# Nanobody design against a cupin domain-containing protein from Reichenbachiellaceae

Target sequence: MEVIRSIKSELIDSNRPIAKAIHKTDCGSTMCIGFNREMKLNEHVTHKPTTLLVLYGSIIYSEKAKTLQLDQLDQYKIPISMPHTVEAREDSMILLMQG

Starting nanobody, numbered sequentially along the chain: QVQLVETGGGLVQAGGSLRLSCAASGRTSDIYAMAWFRQAPGTEREFVALITDRGSTNYADSVKGRFVISRDNDKNMAYLQMNSLKSEDTAIYYCGASELIIDDGGDNLDLYPYWGQGTQVTVSS

Co-folded model of the target and the binder:
């Protein structure tokens, strides 16, 4: 079963965001995170170069003194070690590509 | 929101055992996964073991068969029983916790917003 479809199915009854790996190598990884409306990722950092891509939906990305609305197909390069949060404005699916 | 405190580190001879504990406080009902990572000097923090609130576990290959992660949800505690210790296990051990449902990729430290301060484990020959 494809990862994105699996996340969407599991979100029907979930009160938490769901994260699954799509691809892993020795050099990098791609994670997919699904959200129902208003779900959030609490403040955290990334330790590798990370690009966030919105597959569908809309999220609010917040880091120190910067808040961005990212809609479908928008991308943002998350600075390493920058504390940030993500909140879903609607049902959303994002990719986190690291490498 | 969630605070984690590790205990149980110390000096142990190769072949010996240690048990690490991680106490969670604050909004502990938000915790889905608890994990142990470790970091030796000059290296990146690496995954050791994960346990979910349902009791599913996952281990790094380097510790399988030697380490056992367990969890007491009533006490908000996670434990790492480390047996047959080797000098290569010398590291600072960190407890991490996440509210995310993590079915795969739980070895990615970027999925853990909450961390303890770490406890040193030193394995001597």
């Amino acid at each position: 079963m494809e990862v994105i479809r699996s996340i969407k199915s599991e979100l029907i009854d979930s009160n938490r965001p769901i994260a699954k790996a799509i691809h892993k190598t020795d050099c990098g990884s791609t994670m997919c995170i699904g959200f129902n409306r208003e779900m959030k990722l609490n403040e955290h950092v990334t330790h590798k170069p990370t690009t966030l891509l919105v597959l569908y939906g809309s999220i609010i990305y917040s880091e120190k003194a910067k808040t961005l609305q990212l809609d479908q197909l928008d991308q943002y390069k998350i600075p390493i070690s920058m504390p940030h949060t993500v909140e879903a404005r609607e049902d959303s699916m994002i990719l986190l590509m690291q490498g | 929101q969630v605070q984690l405190v590790e205990t149980g580190g110390g000096l142990v001879q190769a072949g010996g055992s240690l048990r690490l504990s991680c106490a969670a406080s604050g909004r502990t009902s938000d915790i889905y996964a608890m994990a142990w990572f470790r970091q030796a000097p000059g290296t990146e923090r690496e995954f050791v073991a994960l346990i979910t609130d349902r009791g599913s576990t996952n281990y790094a290959d380097s510790v399988k068969g030697r380490f056992v992660i367990s969890r007491d949800n009533d006490k908000n505690m996670a434990y790492l029983q480390m047996n047959s210790l080797k000098s290569e296990d010398t590291a600072i051990y960190y407890c991490g916790a996440s509210e995310l449902i993590i079915d795969d990729g739980g070895d990615n430290l970027d999925l853990y917003p909450y961390w303890g301060q770490g406890t040193q484990v030193t394995v001597s020959s």

All structures and binding outcomes described here were computed, and none was measured experimentally.

## Trial 1: N58D

The N58D variant's affinity for the target was estimated to be higher than that of the starting design. This CDR2 position had no stable contact with the target as either asparagine or aspartate. In CDR3, D104 gained a backbone-to-backbone hydrogen bond with the target's strand residue A21, although the contacts did not reveal how N58D would bring this about. The variant became the running best.

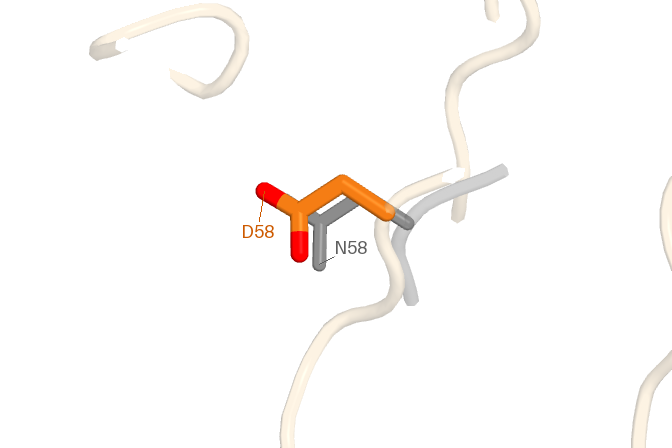
N58D, with the old side chain in gray and the new in orange; target residues, blue in these close-ups, are too distant to appear. Only one of the repeated predictions is pictured each time, with dashes for its possible hydrogen bonds; the text counts only contacts that most of the models share.

## Trial 2: L100F

Introducing L100F gave a large decline in predicted binding. In CDR3, leucine had packed against the target's P17 and L41. Phenylalanine kept L41 but traded P17 for A19, and the backbone of the binder's S29 lost its hydrogen bond to the target's R16. A rigid ring may have suited this nonpolar patch less well than a branched aliphatic chain. The change was discarded.

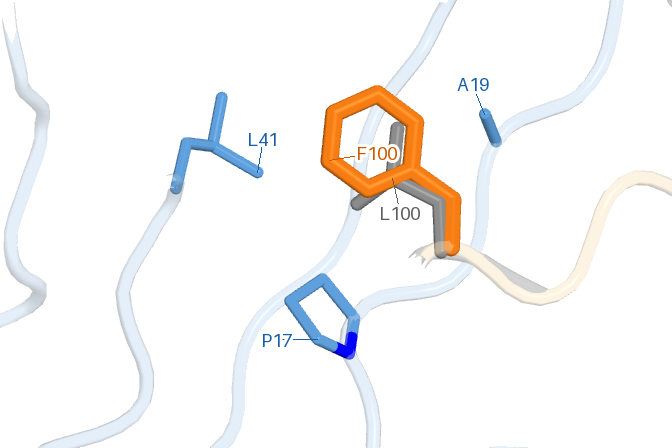
L100F beside target residues P17, A19 and L41.

## Trial 3: Y32H/L100W

For Y32H/L100W, the model expected binding to fall. In CDR1, H32 only grazed the target's R16, against which tyrosine had packed. W100 retained the target's P17 and L41 and also reached H44. The binder's S29 again lost its bond to R16, while E99 switched its hydrogen bond from the backbone of the target's N42 to the side chain. The result was consistent with a poor fit for rings at position 100, though Y32H could also have contributed. Neither change was kept.

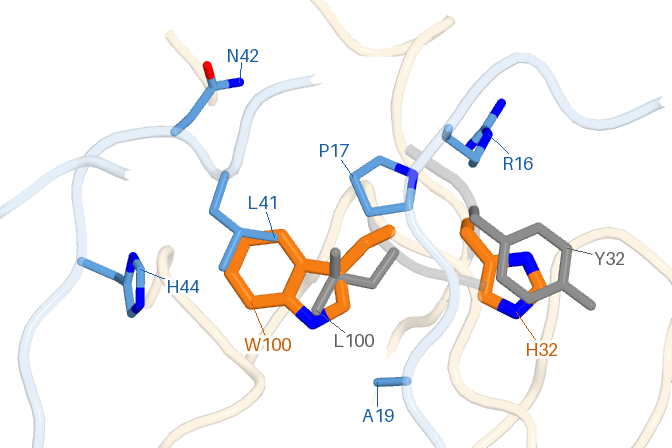
Y32H/L100W with target residues R16, P17, L41, N42 and H44.

## Trial 4: G105W

The G105W variant was predicted to bind the target far less tightly than the running best. The CDR3 glycine had only brushed the target's A21, K24 and M31, whereas tryptophan packed against all three and the target's S29. However, the binder's D103 and D104 lost their backbone hydrogen bonds with A19 and A21, and D103 no longer packed against K20. The indole probably pushed the loop off the target strand, at a cost the added packing could not repay. Glycine was retained.

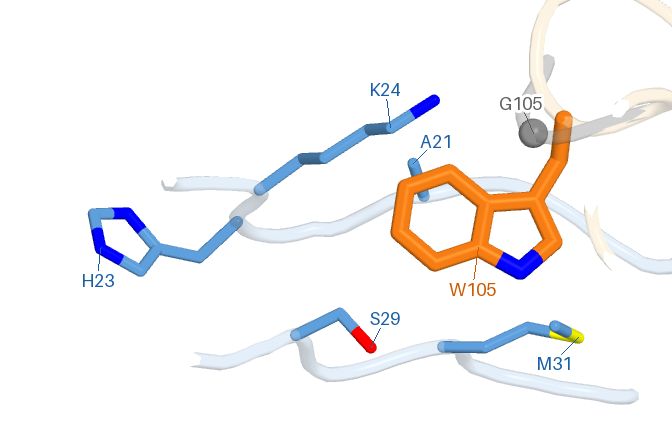
G105W among target residues A21, K24, S29 and M31.

## Trial 5: L100M/I102Y/D110T

The L100M/I102Y/D110T variant's affinity was estimated to be far below that of the running best. No reliable binding arrangement was obtained, so the new contacts were unknown. Of the CDR3 residues replaced, L100 had packed against the target's P17 and L41, and I102 had lightly touched A19. D110 had packed against T46 and H47 and hydrogen-bonded to Q98 and to both the backbone and side chain of H47. Threonine might not sustain that network, but the loss could not be assigned to one change, and all were dropped.

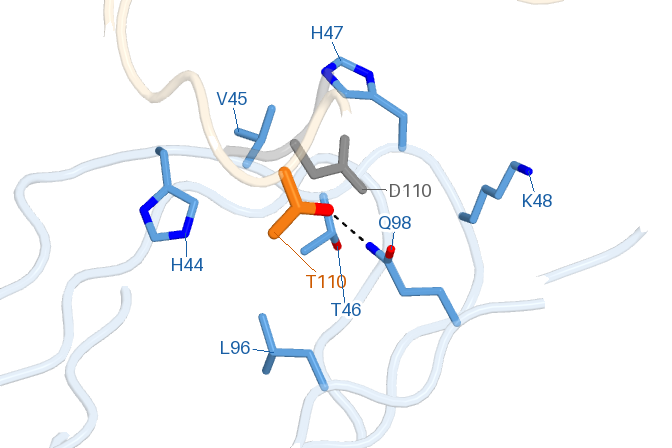
D110T near target residues T46, H47 and Q98.

## Trial 6: Y32L/D53E

With Y32L/D53E came an improvement in predicted binding. L32 packed against the target's R16 as tyrosine had, suggesting that an aliphatic side chain sufficed beside the arginine. Position 53, in CDR2, made no lasting target contact before or after. Elsewhere, the binder's D104 gained packing against K20, E99 bonded to the side chain of N42 instead of its backbone, and Y114 lost its bond to N42. These mixed shifts did not single out either change, and both were carried into the new running best.

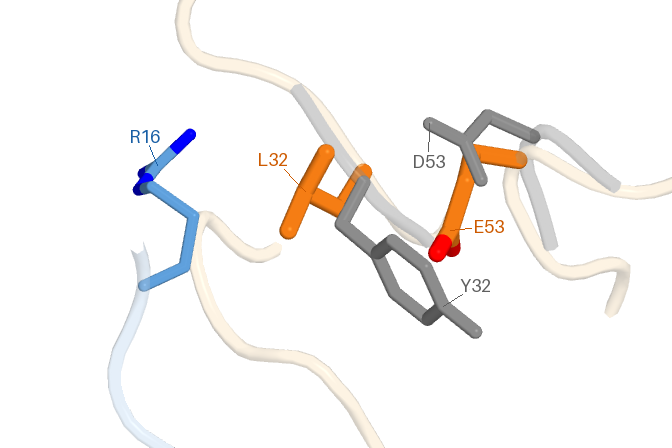
Y32L/D53E with target residue R16.

## Trial 7: R54I/D103E

For R54I/D103E, the model expected binding to hold roughly level. Position 54 in CDR2 had no stable target contact in either form. Like the aspartate it replaced, E103 bonded through its backbone to the target's A19 and packed against K20, and its longer chain also reached I18. Its negative charge still lay near the target's E10, so any repulsion presumably persisted. The running best was unchanged.

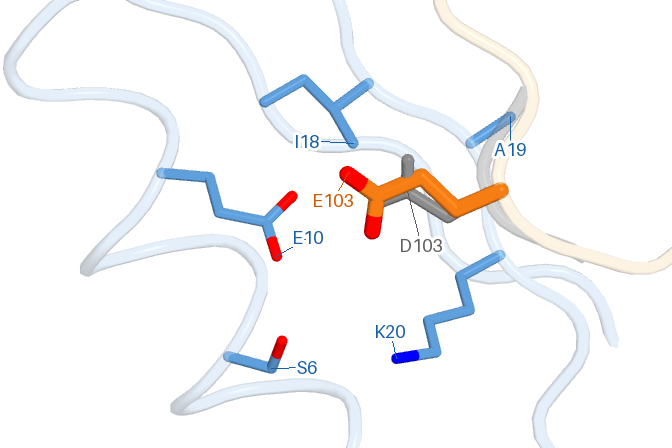
D103E with target residues E10, I18, A19 and K20.

## Trial 8: D103Q/D110N

The complex with the D103Q/D110N variant was predicted to be much weaker than that with the running best. Q103 removed the like-charge pairing with the target's E10, hydrogen-bonded to E10 and S6, and added packing against S6 and I18. The binder's N108 also gained packing against M31. N110 kept the contacts with the target's T46, Q98 and H47 backbone, but lost the bond to the H47 side chain. That bond, or the charge on either aspartate, may have mattered more than the new contacts. Neither change was adopted.

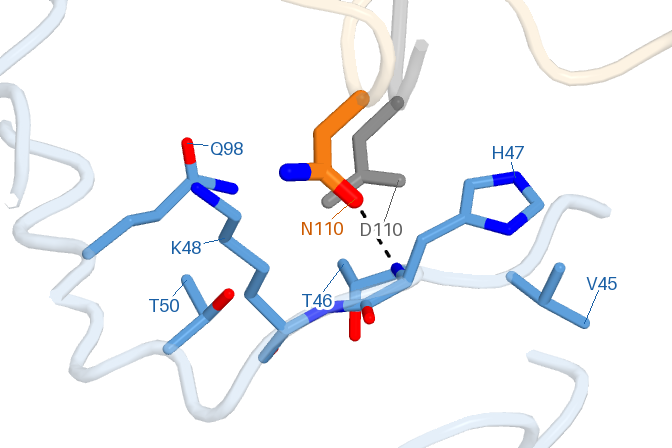
D110N with target residues T46, H47 and Q98.

## Trial 9: D30R/R54I/I102K

The affinity of D30R/R54I/I102K was estimated to be much lower than that of the running best, and the variant could not be placed on the target with confidence. Previously, the backbone of D30 in CDR1 had bonded to the target's R16, I102 had grazed A19, and R54 had made no stable contact. R54I had been tolerated in trial 7, making the new positive charges the likelier cause, perhaps through repulsion from the target's R16 and K20. All three changes were set aside.

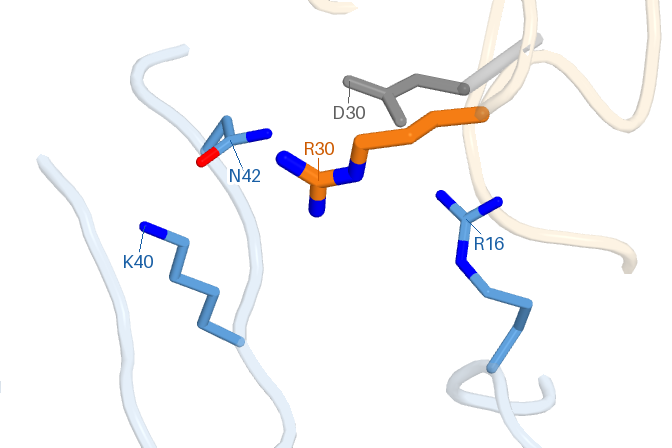
D30R, laid onto the earlier design's pose, near target residues R16, K40 and N42.

## Trial 10: N108D

Introducing N108D produced a steep decline in predicted binding. The CDR3 asparagine had hydrogen-bonded to the target's Q98, whereas aspartate made only glancing contact with K24, M31 and Q98. The two side chains are similar in size, so the loss probably reflected their chemistry: aspartate lacks the amide's hydrogen-bond donor, and its charge is costly to shield from water. Asparagine was retained.

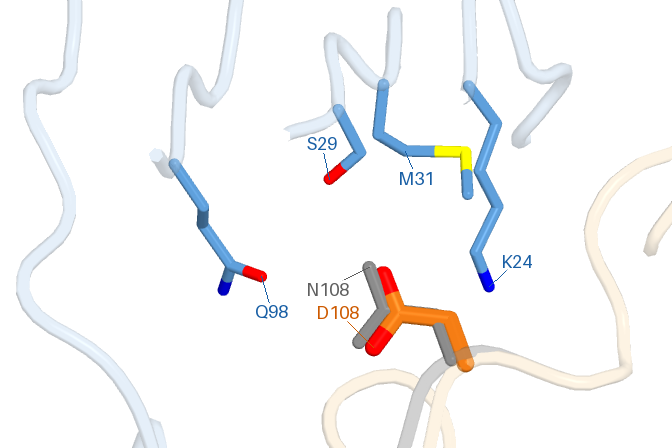
N108D among target residues K24, S29, M31 and Q98.

## Trial 11: S29F/L32Y/L100M

For S29F/L32Y/L100M, the model expected little change in binding. Neither F29 nor Y32 kept its predecessor's contact with the target's R16, and the binder's D30 lost its backbone bond there. Instead, the binder's I31 bonded to and packed against R16, and E53 formed a salt bridge with it. M100 kept the target's L41 and exchanged P17 for I33. The new contacts apparently offset those lost, and a flexible aliphatic chain seemed tolerable at position 100. The running best remained in place.

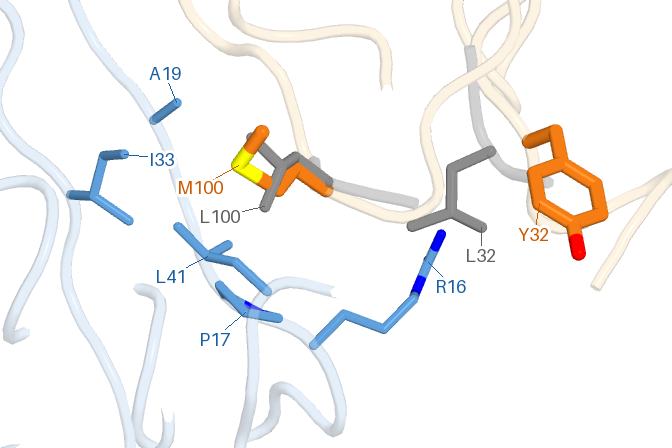
L32Y/L100M with target residues R16, P17, I33 and L41.

## Trial 12: E99N

The E99N variant was predicted to bind about as tightly as the running best. This CDR3 glutamate had hydrogen-bonded to the target's N42 and, through its backbone, to R16. Asparagine lost both bonds but still packed against N42 and bonded to the backbone of K40. The binder's D30 shifted its bonding from R16 to N42, while L100 gained packing against I33 and P113 against N42. A negative charge at position 99 thus appeared dispensable, but the change was not carried forward.

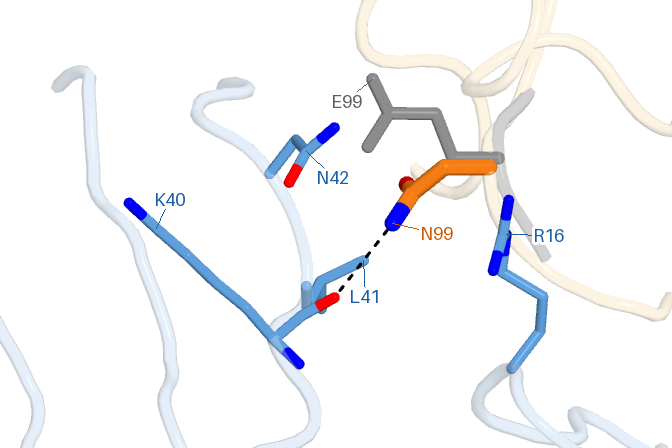
E99N with target residues R16, K40 and N42.

## Trial 13: G105Y/N108L/D110E

The estimated affinity of G105Y/N108L/D110E fell far short of that of the running best, and no dependable pose emerged. Tyrosine added bulk where glycine had skimmed the target's A21 and M31. Leucine could not reproduce the side-chain bond from N108 to the target's Q98, and glutamate lengthened the residue bridging H47 and Q98. Any of these CDR3 changes could have disrupted the interface, and none was kept.

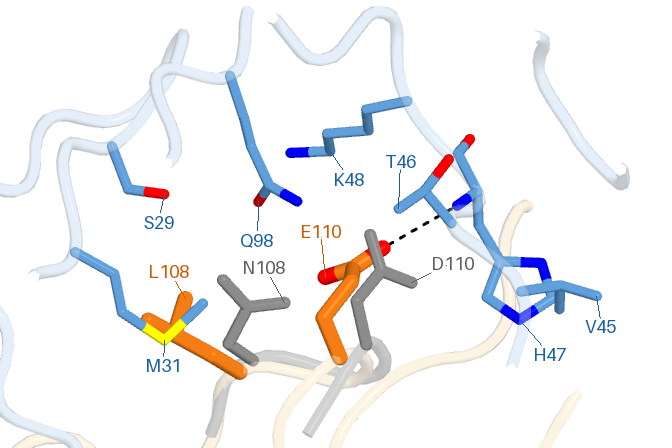
N108L/D110E near target residues M31, T46, H47 and Q98.

## Trial 14: L111A

Introducing L111A led to a sharp drop in predicted binding. The CDR3 leucine had packed against the target's strand residue M31, which alanine scarcely reached. A new hydrogen bond from the binder's N108 to the target's S29 did not compensate. Shortening the side chain probably left an important hydrophobic surface poorly covered, and leucine was retained.

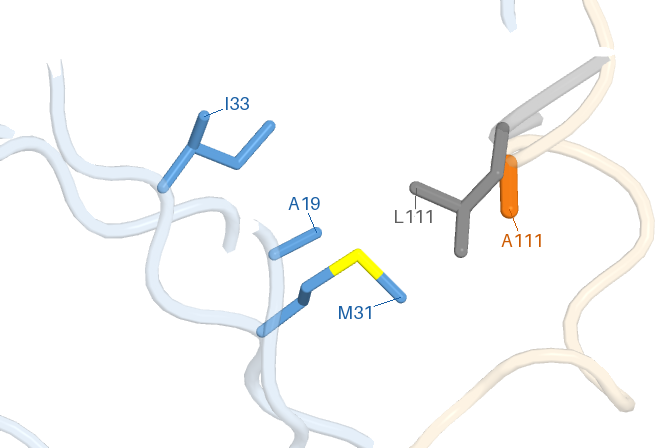
L111A with target residues A19, M31 and I33.

## Trial 15: E99D/D103E/L109R

For E99D/D103E/L109R, the model expected binding to rise. D99 gave up the backbone bond to the target's R16 but hydrogen-bonded to H44 and to both the backbone and side chain of N42. E103 kept its contacts with A19 and K20 and now packed against E10 despite their like charges. R109 rested on the target's H47, as leucine had. The binder's L100 added packing against A19 and I33, and Y114 regained its bond to N42. The shorter acid at position 99 may have drawn CDR3 closer, although its effect was not isolated. All three changes entered the running best.

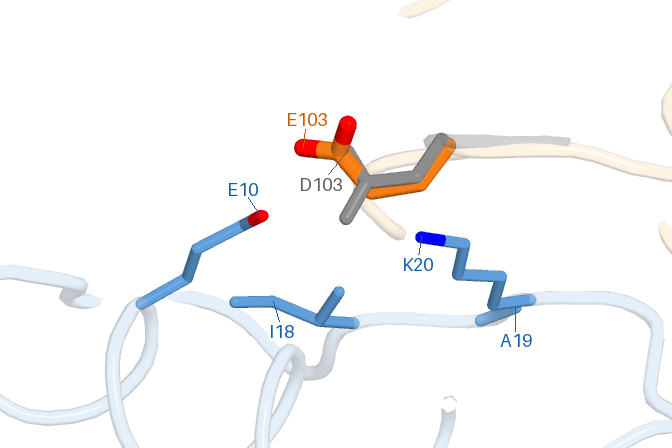
D103E with target residues E10, I18, A19 and K20.

## Trial 16: D30T/L32D/G105V

The D30T/L32D/G105V variant was predicted to bind less tightly than the running best. T30 and D32 preserved their positions' contacts with the target's R16, which also gained a backbone bond from the binder's I31 and a salt bridge from E53. V105 packed against the target's A19, K20 and A21, where glycine had been barely engaged, and E103 formed a salt bridge with K20. However, D99 lost its bonds to H44 and the N42 backbone, and L100 lost A19. Bulk at position 105 may again have displaced CDR3, though the CDR1 changes could also have contributed. The variant was discarded.

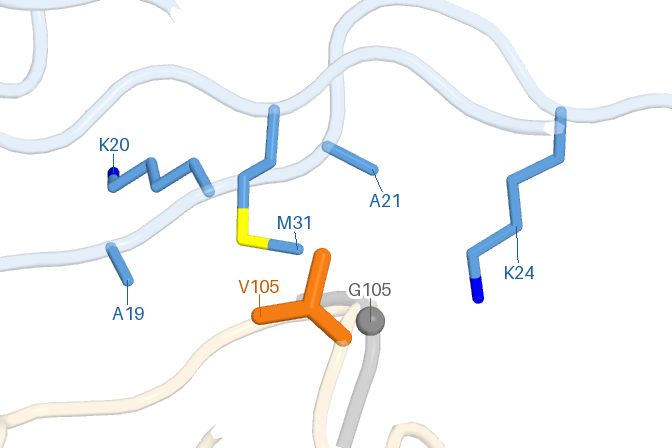
G105V among target residues A19, K20, A21, K24 and M31.

## The resulting design and the target's preferences

The best design overall came from trial 15 and carried Y32L/D53E/N58D/E99D/D103E/L109R. Its interface was modelled with confidence, and its predicted binding was far stronger than that of the starting design.

Final sequence: QVQLVETGGGLVQAGGSLRLSCAASGRTSDILAMAWFRQAPGTEREFVALITERGSTDYADSVKGRFVISRDNDKNMAYLQMNSLKSEDTAIYYCGASDLIIEDGGDNRDLYPYWGQGTQVTVSS

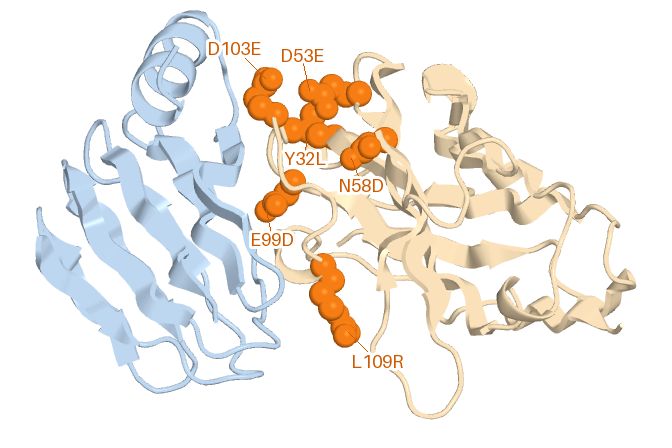
The final complex, with the target in pale blue, the binder in pale orange and the side chains that differ from the start as orange spheres.

The predictions favored a CDR3 lying closely along the target, with the backbones of binder residues 101, 103 and 104 bonded to the target's P17, A19 and A21. They also favored glycine at 105, an aliphatic side chain at 100 against P17, A19, I33 and L41, and leucine at 111 over M31.

Among the binder's polar positions, the predictions favored an amide at 108 for the target's Q98 and, on evidence from combined changes only, aspartate at 110 for H47 and Q98. The best design also had a short acid at 99 bonded to N42 and H44, an acid at 103 beside K20, and aspartates at 104 and 107 paired with K24. CDR1 held the target's R16 but tolerated more than one way of doing so.

The changes to avoid, by these predictions, were aromatic rings at 100, bulk at 105, an acid at 108 and truncation at 111, and more tentatively positive charge at 30 or 102. Extra contacts did not improve predicted binding when they came at the expense of the bonds holding CDR3 in place.